# Nanobody replacements against a WYL domain-containing protein

A single tryptophan marks this site on a WYL domain-containing protein from a Gammaproteobacteria bacterium. It sits in a helix, and the site also takes in a strand and a leucine-rich stretch of loop and helix.

Target: MDKSQCKEHARYMVTLRDEKGRLRPENFYVYRCYDDFMVVRFLDQDAFVHKLKYDDVVKVVKVTDVPLEKRYLLPEALLAKDNWKDKEVLHIYATSPGLGK

Starting nanobody: QVQLVESGGGLAKPGGSLRLSCVATGTIPRRNIKGWYRQAPGKDRELVAEIDIAGKTNYADSVKGRFTISRDDAKNAVYLQMSDLKSEDTAVYYCNITDLGRYAGAIRYIKYWGQGTRVTVSS

The two are predicted to dock like this:
Amino acid sequence: MDKSQCKEHARYMVTLRDEKGRLRPENFYVYRCYDDFMVVRFLDQDAFVHKLKYDDVVKVVKVTDVPLEKRYLLPEALLAKDNWKDKEVLHIYATSPGLGK
Amino acid sequence: QVQLVESGGGLAKPGGSLRLSCVATGTIPRRNIKGWYRQAPGKDRELVAEIDIAGKTNYADSVKGRFTISRDDAKNAVYLQMSDLKSEDTAVYYCNITDLGRYAGAIRYIKYWGQGTRVTVSS
Repeated sequence: MDKSQCKEHARYMVTLRDEKGRLRPENFYVYRCYDDFMVVRFLDQDAFVHKLKYDDVVKVVKVTDVPLEKRYLLPEALLAKDNWKDKEVLHIYATSPGLGK
Repeated sequence: QVQLVESGGGLAKPGGSLRLSCVATGTIPRRNIKGWYRQAPGKDRELVAEIDIAGKTNYADSVKGRFTISRDDAKNAVYLQMSDLKSEDTAVYYCNITDLGRYAGAIRYIKYWGQGTRVTVSS
């Protein structure tokens, strides 16, 4: 996938390459189309937005425009490019003993 | 749990001014974005203005130069100064707090909304 195929406020059905190189079907909603990546919500998740590189989208199966009344409202400050430009690792809880502290 | 209470809505004439206030109570997150949204009858809710913890603001194009958002963290308050009011500003105005948690390649968010305050601009 490349930036020219990206539409803000559209739902995508795709084949995605994960971090381990495995191919899997995914569905996401696009908040922002930036040069190298999108800011998206995966449709099977609530309350999370993700940085998704165009290169990780192997195939676009379907694109559906989302009407205005069904769009998700998020602050511009959350979606702004500068919030997503740095390294992918912001905060990690995988091995953190943060439970009980 | 955050509770938001808006005030300051009412009737105004074109060219007039109103100041909306929103006071937050409960466990208020430290890293948050505060904002004002509005919904006119028969229309979708839209962003009016937002302000982050550093005081950086963003405005809808339709209100730039007329509306000013500000925050007072000591009072747990956010304000919207509305000037040069127009009939198209007629809406219910909602206060919002968006709490953020950052993760690898992702951001978790929680949104809290007030009940709204009505603003009517008519001749």

All structures and outcomes here come from computation, and none from experiment. Numbering runs sequentially along each chain, without an antibody scheme. Replacements are always in the binder, and each variant is built on and compared with the reference, the best design so far.

## Y103->N + Y109->N

Both tyrosines are in CDR3. Y103 rests on target F48, while Y109 lies against target A47, F48, V49, L74 and L78 and pairs its backbone with A47.

With both replacements, the binder is predicted to hold far more loosely. No reliable pose emerges. Small polar asparagines probably cannot cover this greasy surface, though the blame cannot be divided.

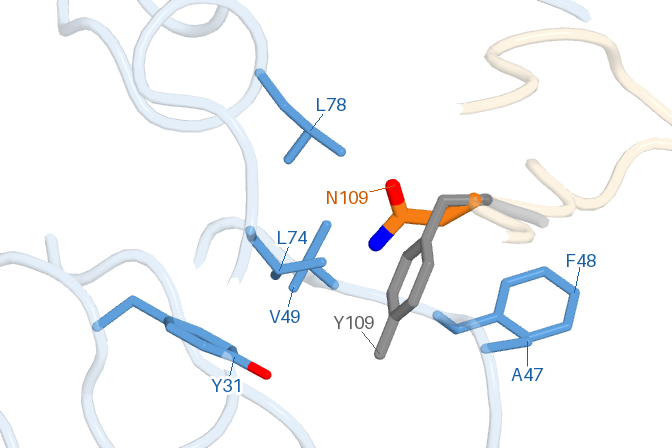
Y109->N (old side chain gray, new orange) on the earlier pose, with target A47, F48, V49, L74 and L78 in blue. Only one of the repeated predictions is pictured each time, with dashes for its possible hydrogen bonds; the text goes by what most predictions agree on, which may be fewer bonds.

## L100->Q + Y103->W

In CDR3, L100 touches target L78 and Y103 touches target F48.

I'd flag this pair as probably much looser than the reference. The model cannot place it with confidence. A polar amide beside a leucine could be responsible, as could the bulkier ring.

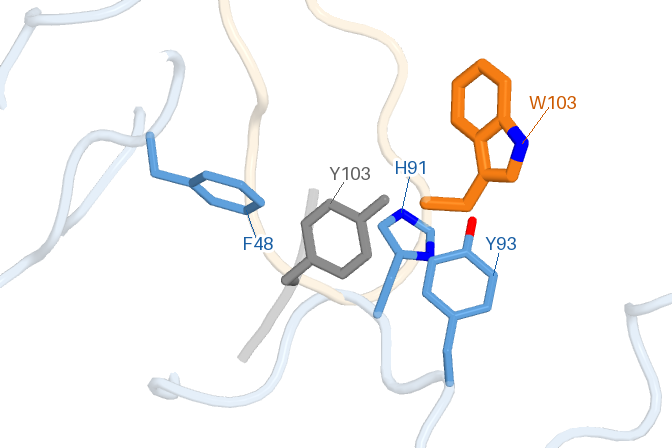
Y103->W on the earlier pose, near target F48, H91 and Y93.

## I33->L + G105->L

I33 in CDR1 nestles against target P75, A77 and L78. G105 in CDR3 makes a backbone hydrogen bond with target K51.

Predicted binding deteriorates sharply, and the docking becomes uncertain. Leucine may fit poorly where isoleucine branches, or crowd the glycine position; this pair cannot tell us which.

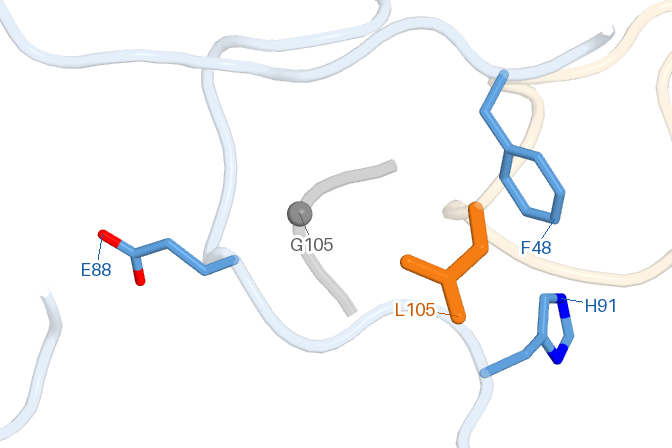
G105->L on the earlier pose, near target F48, E88 and H91.

## D99->E

D99 in CDR3 has no lasting contact with the target.

Relative to the reference, the modelled interaction is stronger, so E99 is kept. The glutamate finds no steady partner either, and the contacts do not explain the gain.

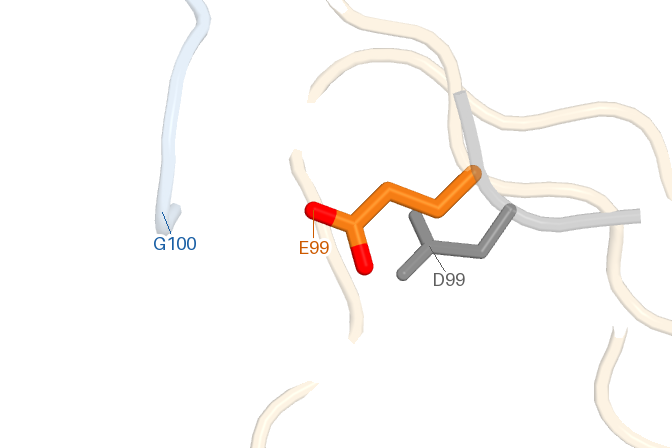
D99->E, with target G100.

## K111->R

K111 in CDR3 hydrogen-bonds to the backbone of target L73.

The calculation places this variant above the reference, and R111 is carried forward. Arginine keeps the bond and also leans on target L74. Its broad, flat guanidinium group probably covers more of the loop than lysine's amine can.

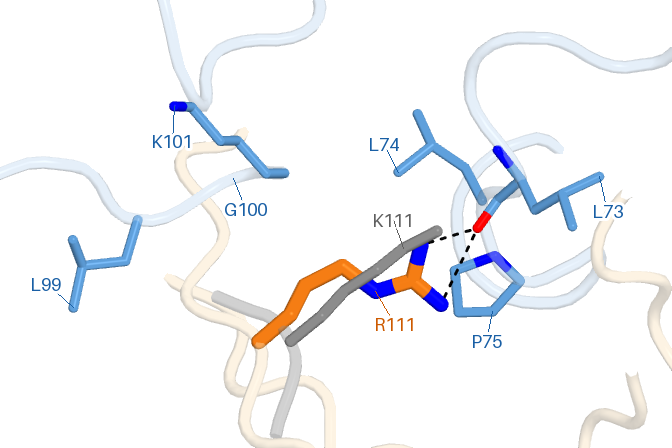
K111->R beside target L73, L74 and P75.

## G101->L + Y103->F

In CDR3, G101 only grazes target L90, while Y103 now lies against target F48 and Y93.

My one-word summary of the prediction is "better", and both replacements join the reference. F103 retains F48 but not Y93, and L101 has no consistent partner. Dropping the hydroxyl may suit a nonpolar neighbor, or replacing glycine may steady the loop, but neither effect is isolated.

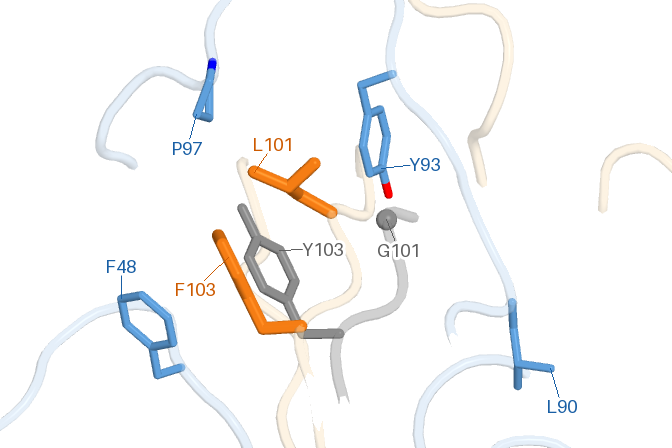
G101->L + Y103->F, with target F48, L90, Y93 and P97.

## R102->M

R102 in CDR3 hydrogen-bonds to the backbone of target N83.

With methionine here, the binder is expected to hold about as before, and the reference stays. M102 makes no stable contact, which suggests the lost bond contributes little.

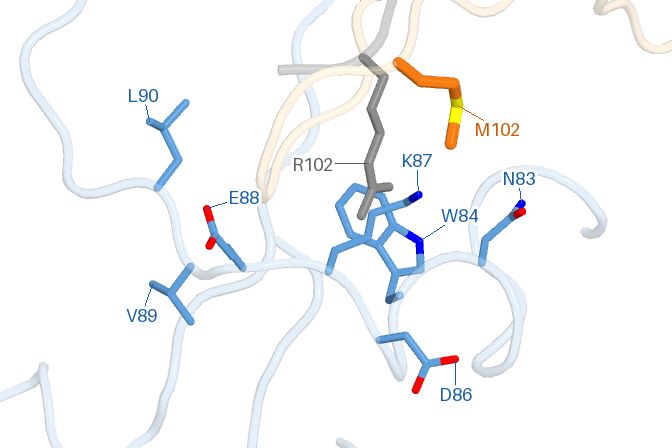
R102->M near target N83, W84 and L90.

## N58->H

N58 in CDR2 rests against target E76.

This one is probably indistinguishable from the reference in predicted binding, so N58 stays. Histidine touches the same glutamate, and either polar side chain seems adequate.

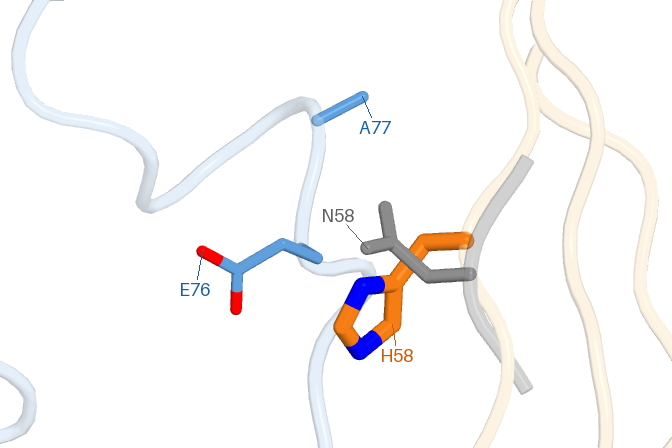
N58->H beside target E76 and A77.

## E50->T + I110->L

E50 in CDR2 lies against target P75 and E76 and hydrogen-bonds to the backbone of E76 and A77. I110 in CDR3 has no regular target contact.

Computed binding falls far below the reference, with no trustworthy pose. A carboxylate suits the free backbone NH groups at the start of a helix, and threonine is probably too short and lacks the charge. I110->L could also contribute.

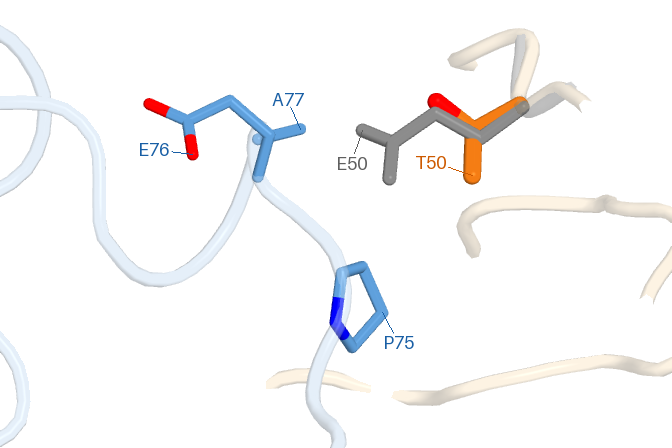
E50->T on the earlier pose, facing target P75, E76 and A77.

## I33->F

Here binder I33, which contacts target P75, A77 and L78, changes alone.

The predicted interaction becomes much weaker, and no convincing complex forms. Together with the earlier leucine pair, this suggests a snug spot where shape matters as well as hydrophobicity.

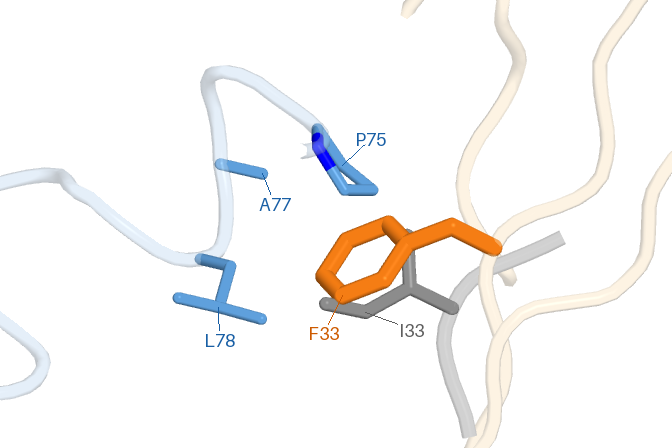
I33->F against target P75, A77 and L78.

## G105->E

Binder G105 pairs its backbone with target K51.

The model puts this variant level with the reference, which is retained. E105 keeps the backbone bond and adds no salt bridge to K51. Glycine is evidently not required, which casts more suspicion on I33->L in the earlier pair without proving the case.

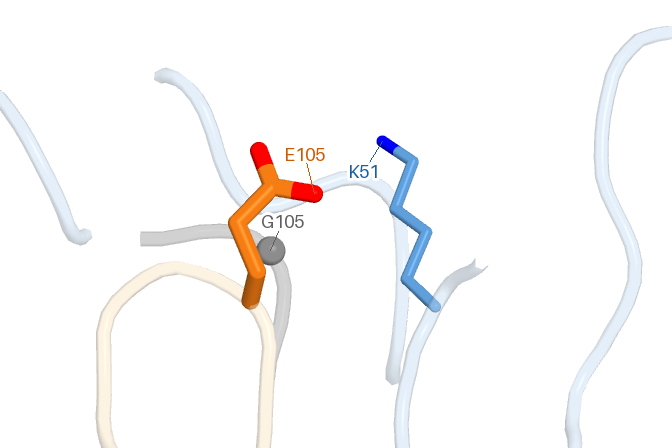
G105->E beside target K51.

## E99->S + R102->G

Binder E99 has no steady partner, and R102 bonds to the backbone of target N83.

In a word, the prediction is "worse". Neither new residue holds a contact, although binder G105 gains a backbone bond with target E88. Since methionine is tolerated at 102, losing E99 or adding a flexible glycine seems likelier to matter than the missing N83 bond.

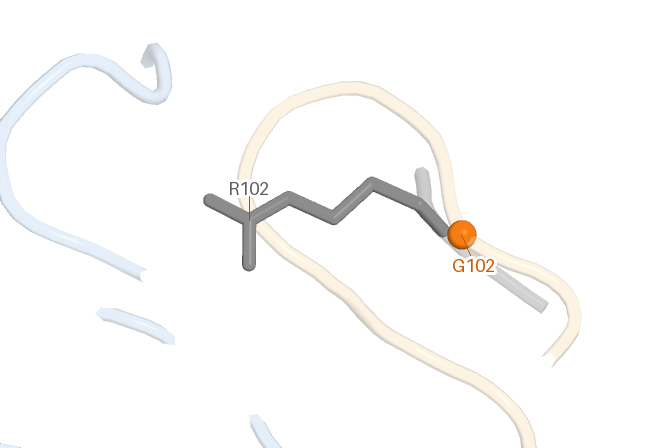
R102->G, with the old binder laid onto the new pose and no target residue close enough to draw.

## Y109->V

Binder Y109 now hydrogen-bonds to target R41, pairs its backbone with A47, and covers A47, V49, L74 and L78.

With valine in its place, the binder is predicted to grip far more loosely. Only the backbone bond survives at 109, and the pose shifts. Binder I33 loses target L78, R102 loses N83, and G105 trades K51 for H50. New contacts from binder R31 to target H91 and binder D44 to target L68 do not compensate. The large ring appears to anchor the whole arrangement.

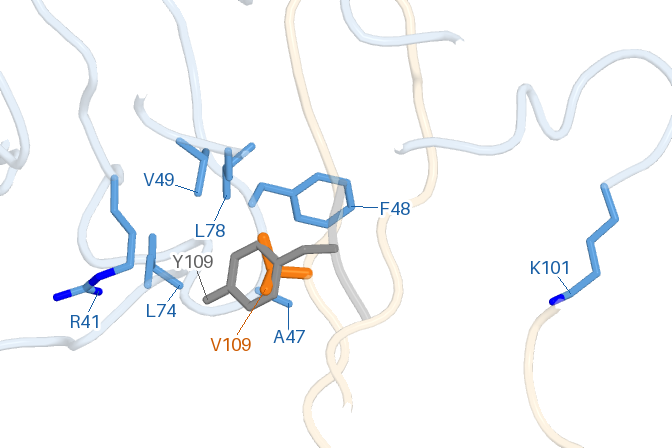
Y109->V among target R41, A47, V49, L74 and L78.

## A106->L

A106 in CDR3 sits against target H50.

I'd mark this as probably far looser than the reference, going by the model. It yields no dependable pose, so the cause is unclear; leucine's forked shape may fit badly along the strand.

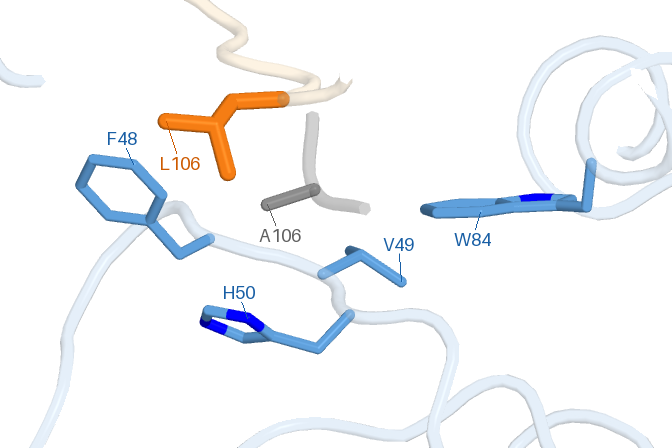
A106->L on the earlier pose, near target F48, V49, H50 and W84.

## L100->W

Binder L100 contacts target L78.

Predicted binding deteriorates greatly. W100 still touches L78, and binder R102 and I107 gain packing on target N83 and V49, respectively, but binder Y109 loses its packing on V49. The indole may disturb the neighboring cluster.

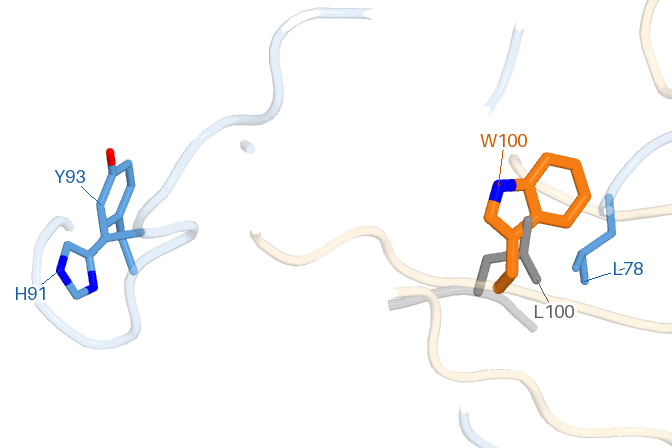
L100->W, with target L78, H91 and Y93.

## A106->F

This is another replacement for binder A106, next to target H50.

The modelled interaction is neither stronger nor weaker, so alanine stays. F106 touches target H50 and F48, while binder F103 loses F48, so one ring may simply substitute for another. Size alone cannot explain the leucine result; a flat side chain perhaps fits where a forked one does not.

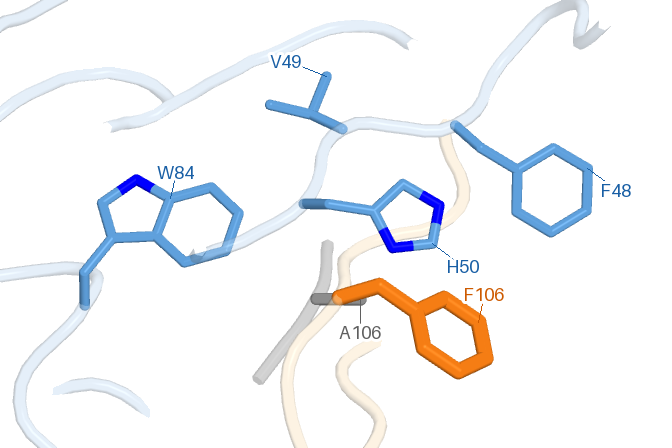
A106->F beside target F48 and H50.

## I107->K + I110->Q

I107 in CDR3 pairs its backbone with target V49 and tucks against L78 and W84. Binder I110 has no persistent target contact.

The prediction ranks this pair far below the reference and gives no credible pose. Putting a charge between leucine and tryptophan is the likely cost, though glutamine at 110 may also unsettle the loop.

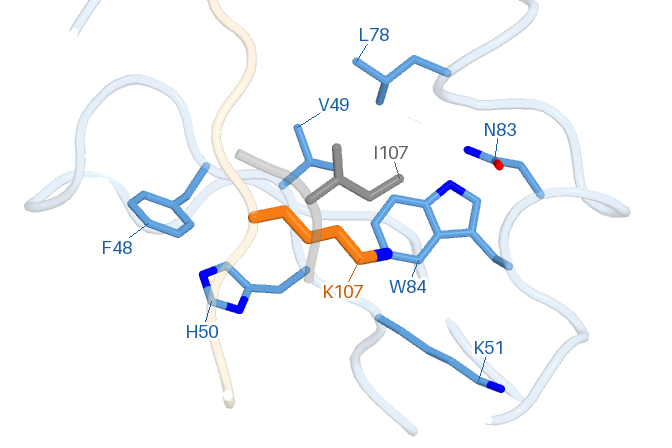
I107->K on the earlier pose, near target V49, L78 and W84.

## L101->K

Binder L101 makes no sustained contact with the target.

"Neutral" sums up the prediction, and L101 stays. The pose shifts, but lysine finds no steady partner either. The earlier gain therefore probably does not depend on a hydrophobic side chain at 101.

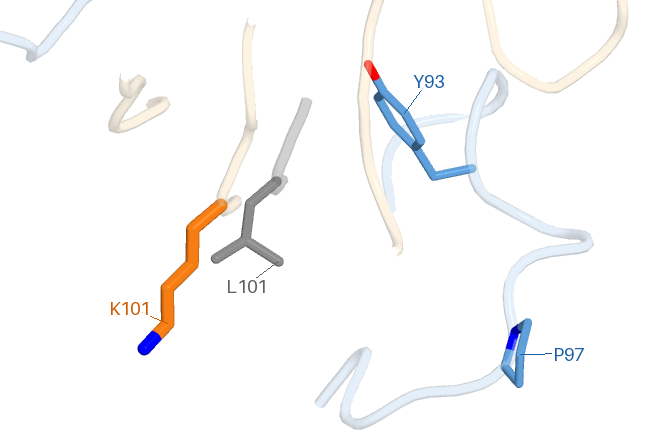
L101->K near target Y93 and P97.

## What this target wants from a binder

The best design carries D99->E + G101->L + Y103->F + K111->R. It is predicted to bind far better than the start, with a confidently modelled interface.

Final sequence: QVQLVESGGGLAKPGGSLRLSCVATGTIPRRNIKGWYRQAPGKDRELVAEIDIAGKTNYADSVKGRFTISRDDAKNAVYLQMSDLKSEDTAVYYCNITELLRFAGAIRYIRYWGQGTRVTVSS

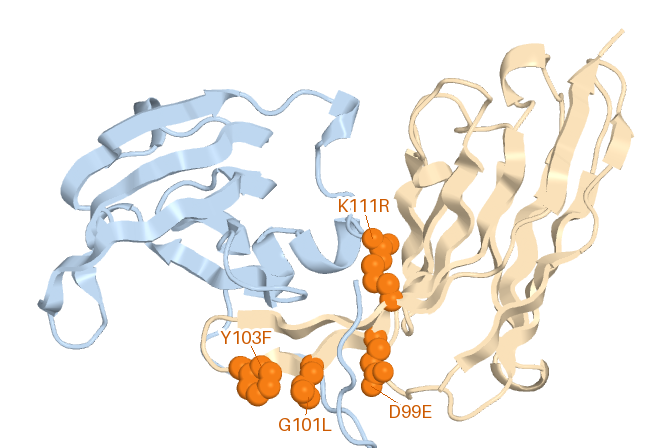
The final complex, with the target pale blue, the binder pale orange and the changed side chains as orange spheres.

The predictions favor a CDR3 that pairs with the target's strand, through backbone bonds from binder 105, 107 and 109 to target K51, V49 and A47. Around target L78 they favor closely fitted hydrophobic side chains: I33, L100, I107 and especially the large ring of Y109. They also favor binder E50 at the backbone of target E76 and A77, R111 along target L73 and L74, and F103 on target F48, though the evidence for E50, I107 and F103 comes only from paired replacements. Glutamate is preferred to aspartate at binder 99, for no visible reason.

Binder positions 58, 101, 102 and 105 each accept an alternative without predicted gain, and 106 takes phenylalanine but not leucine. The models argue against extra bulk at 33 or 100, a small residue at 109 and, less directly, polar or charged side chains in the cluster around target L78 and W84.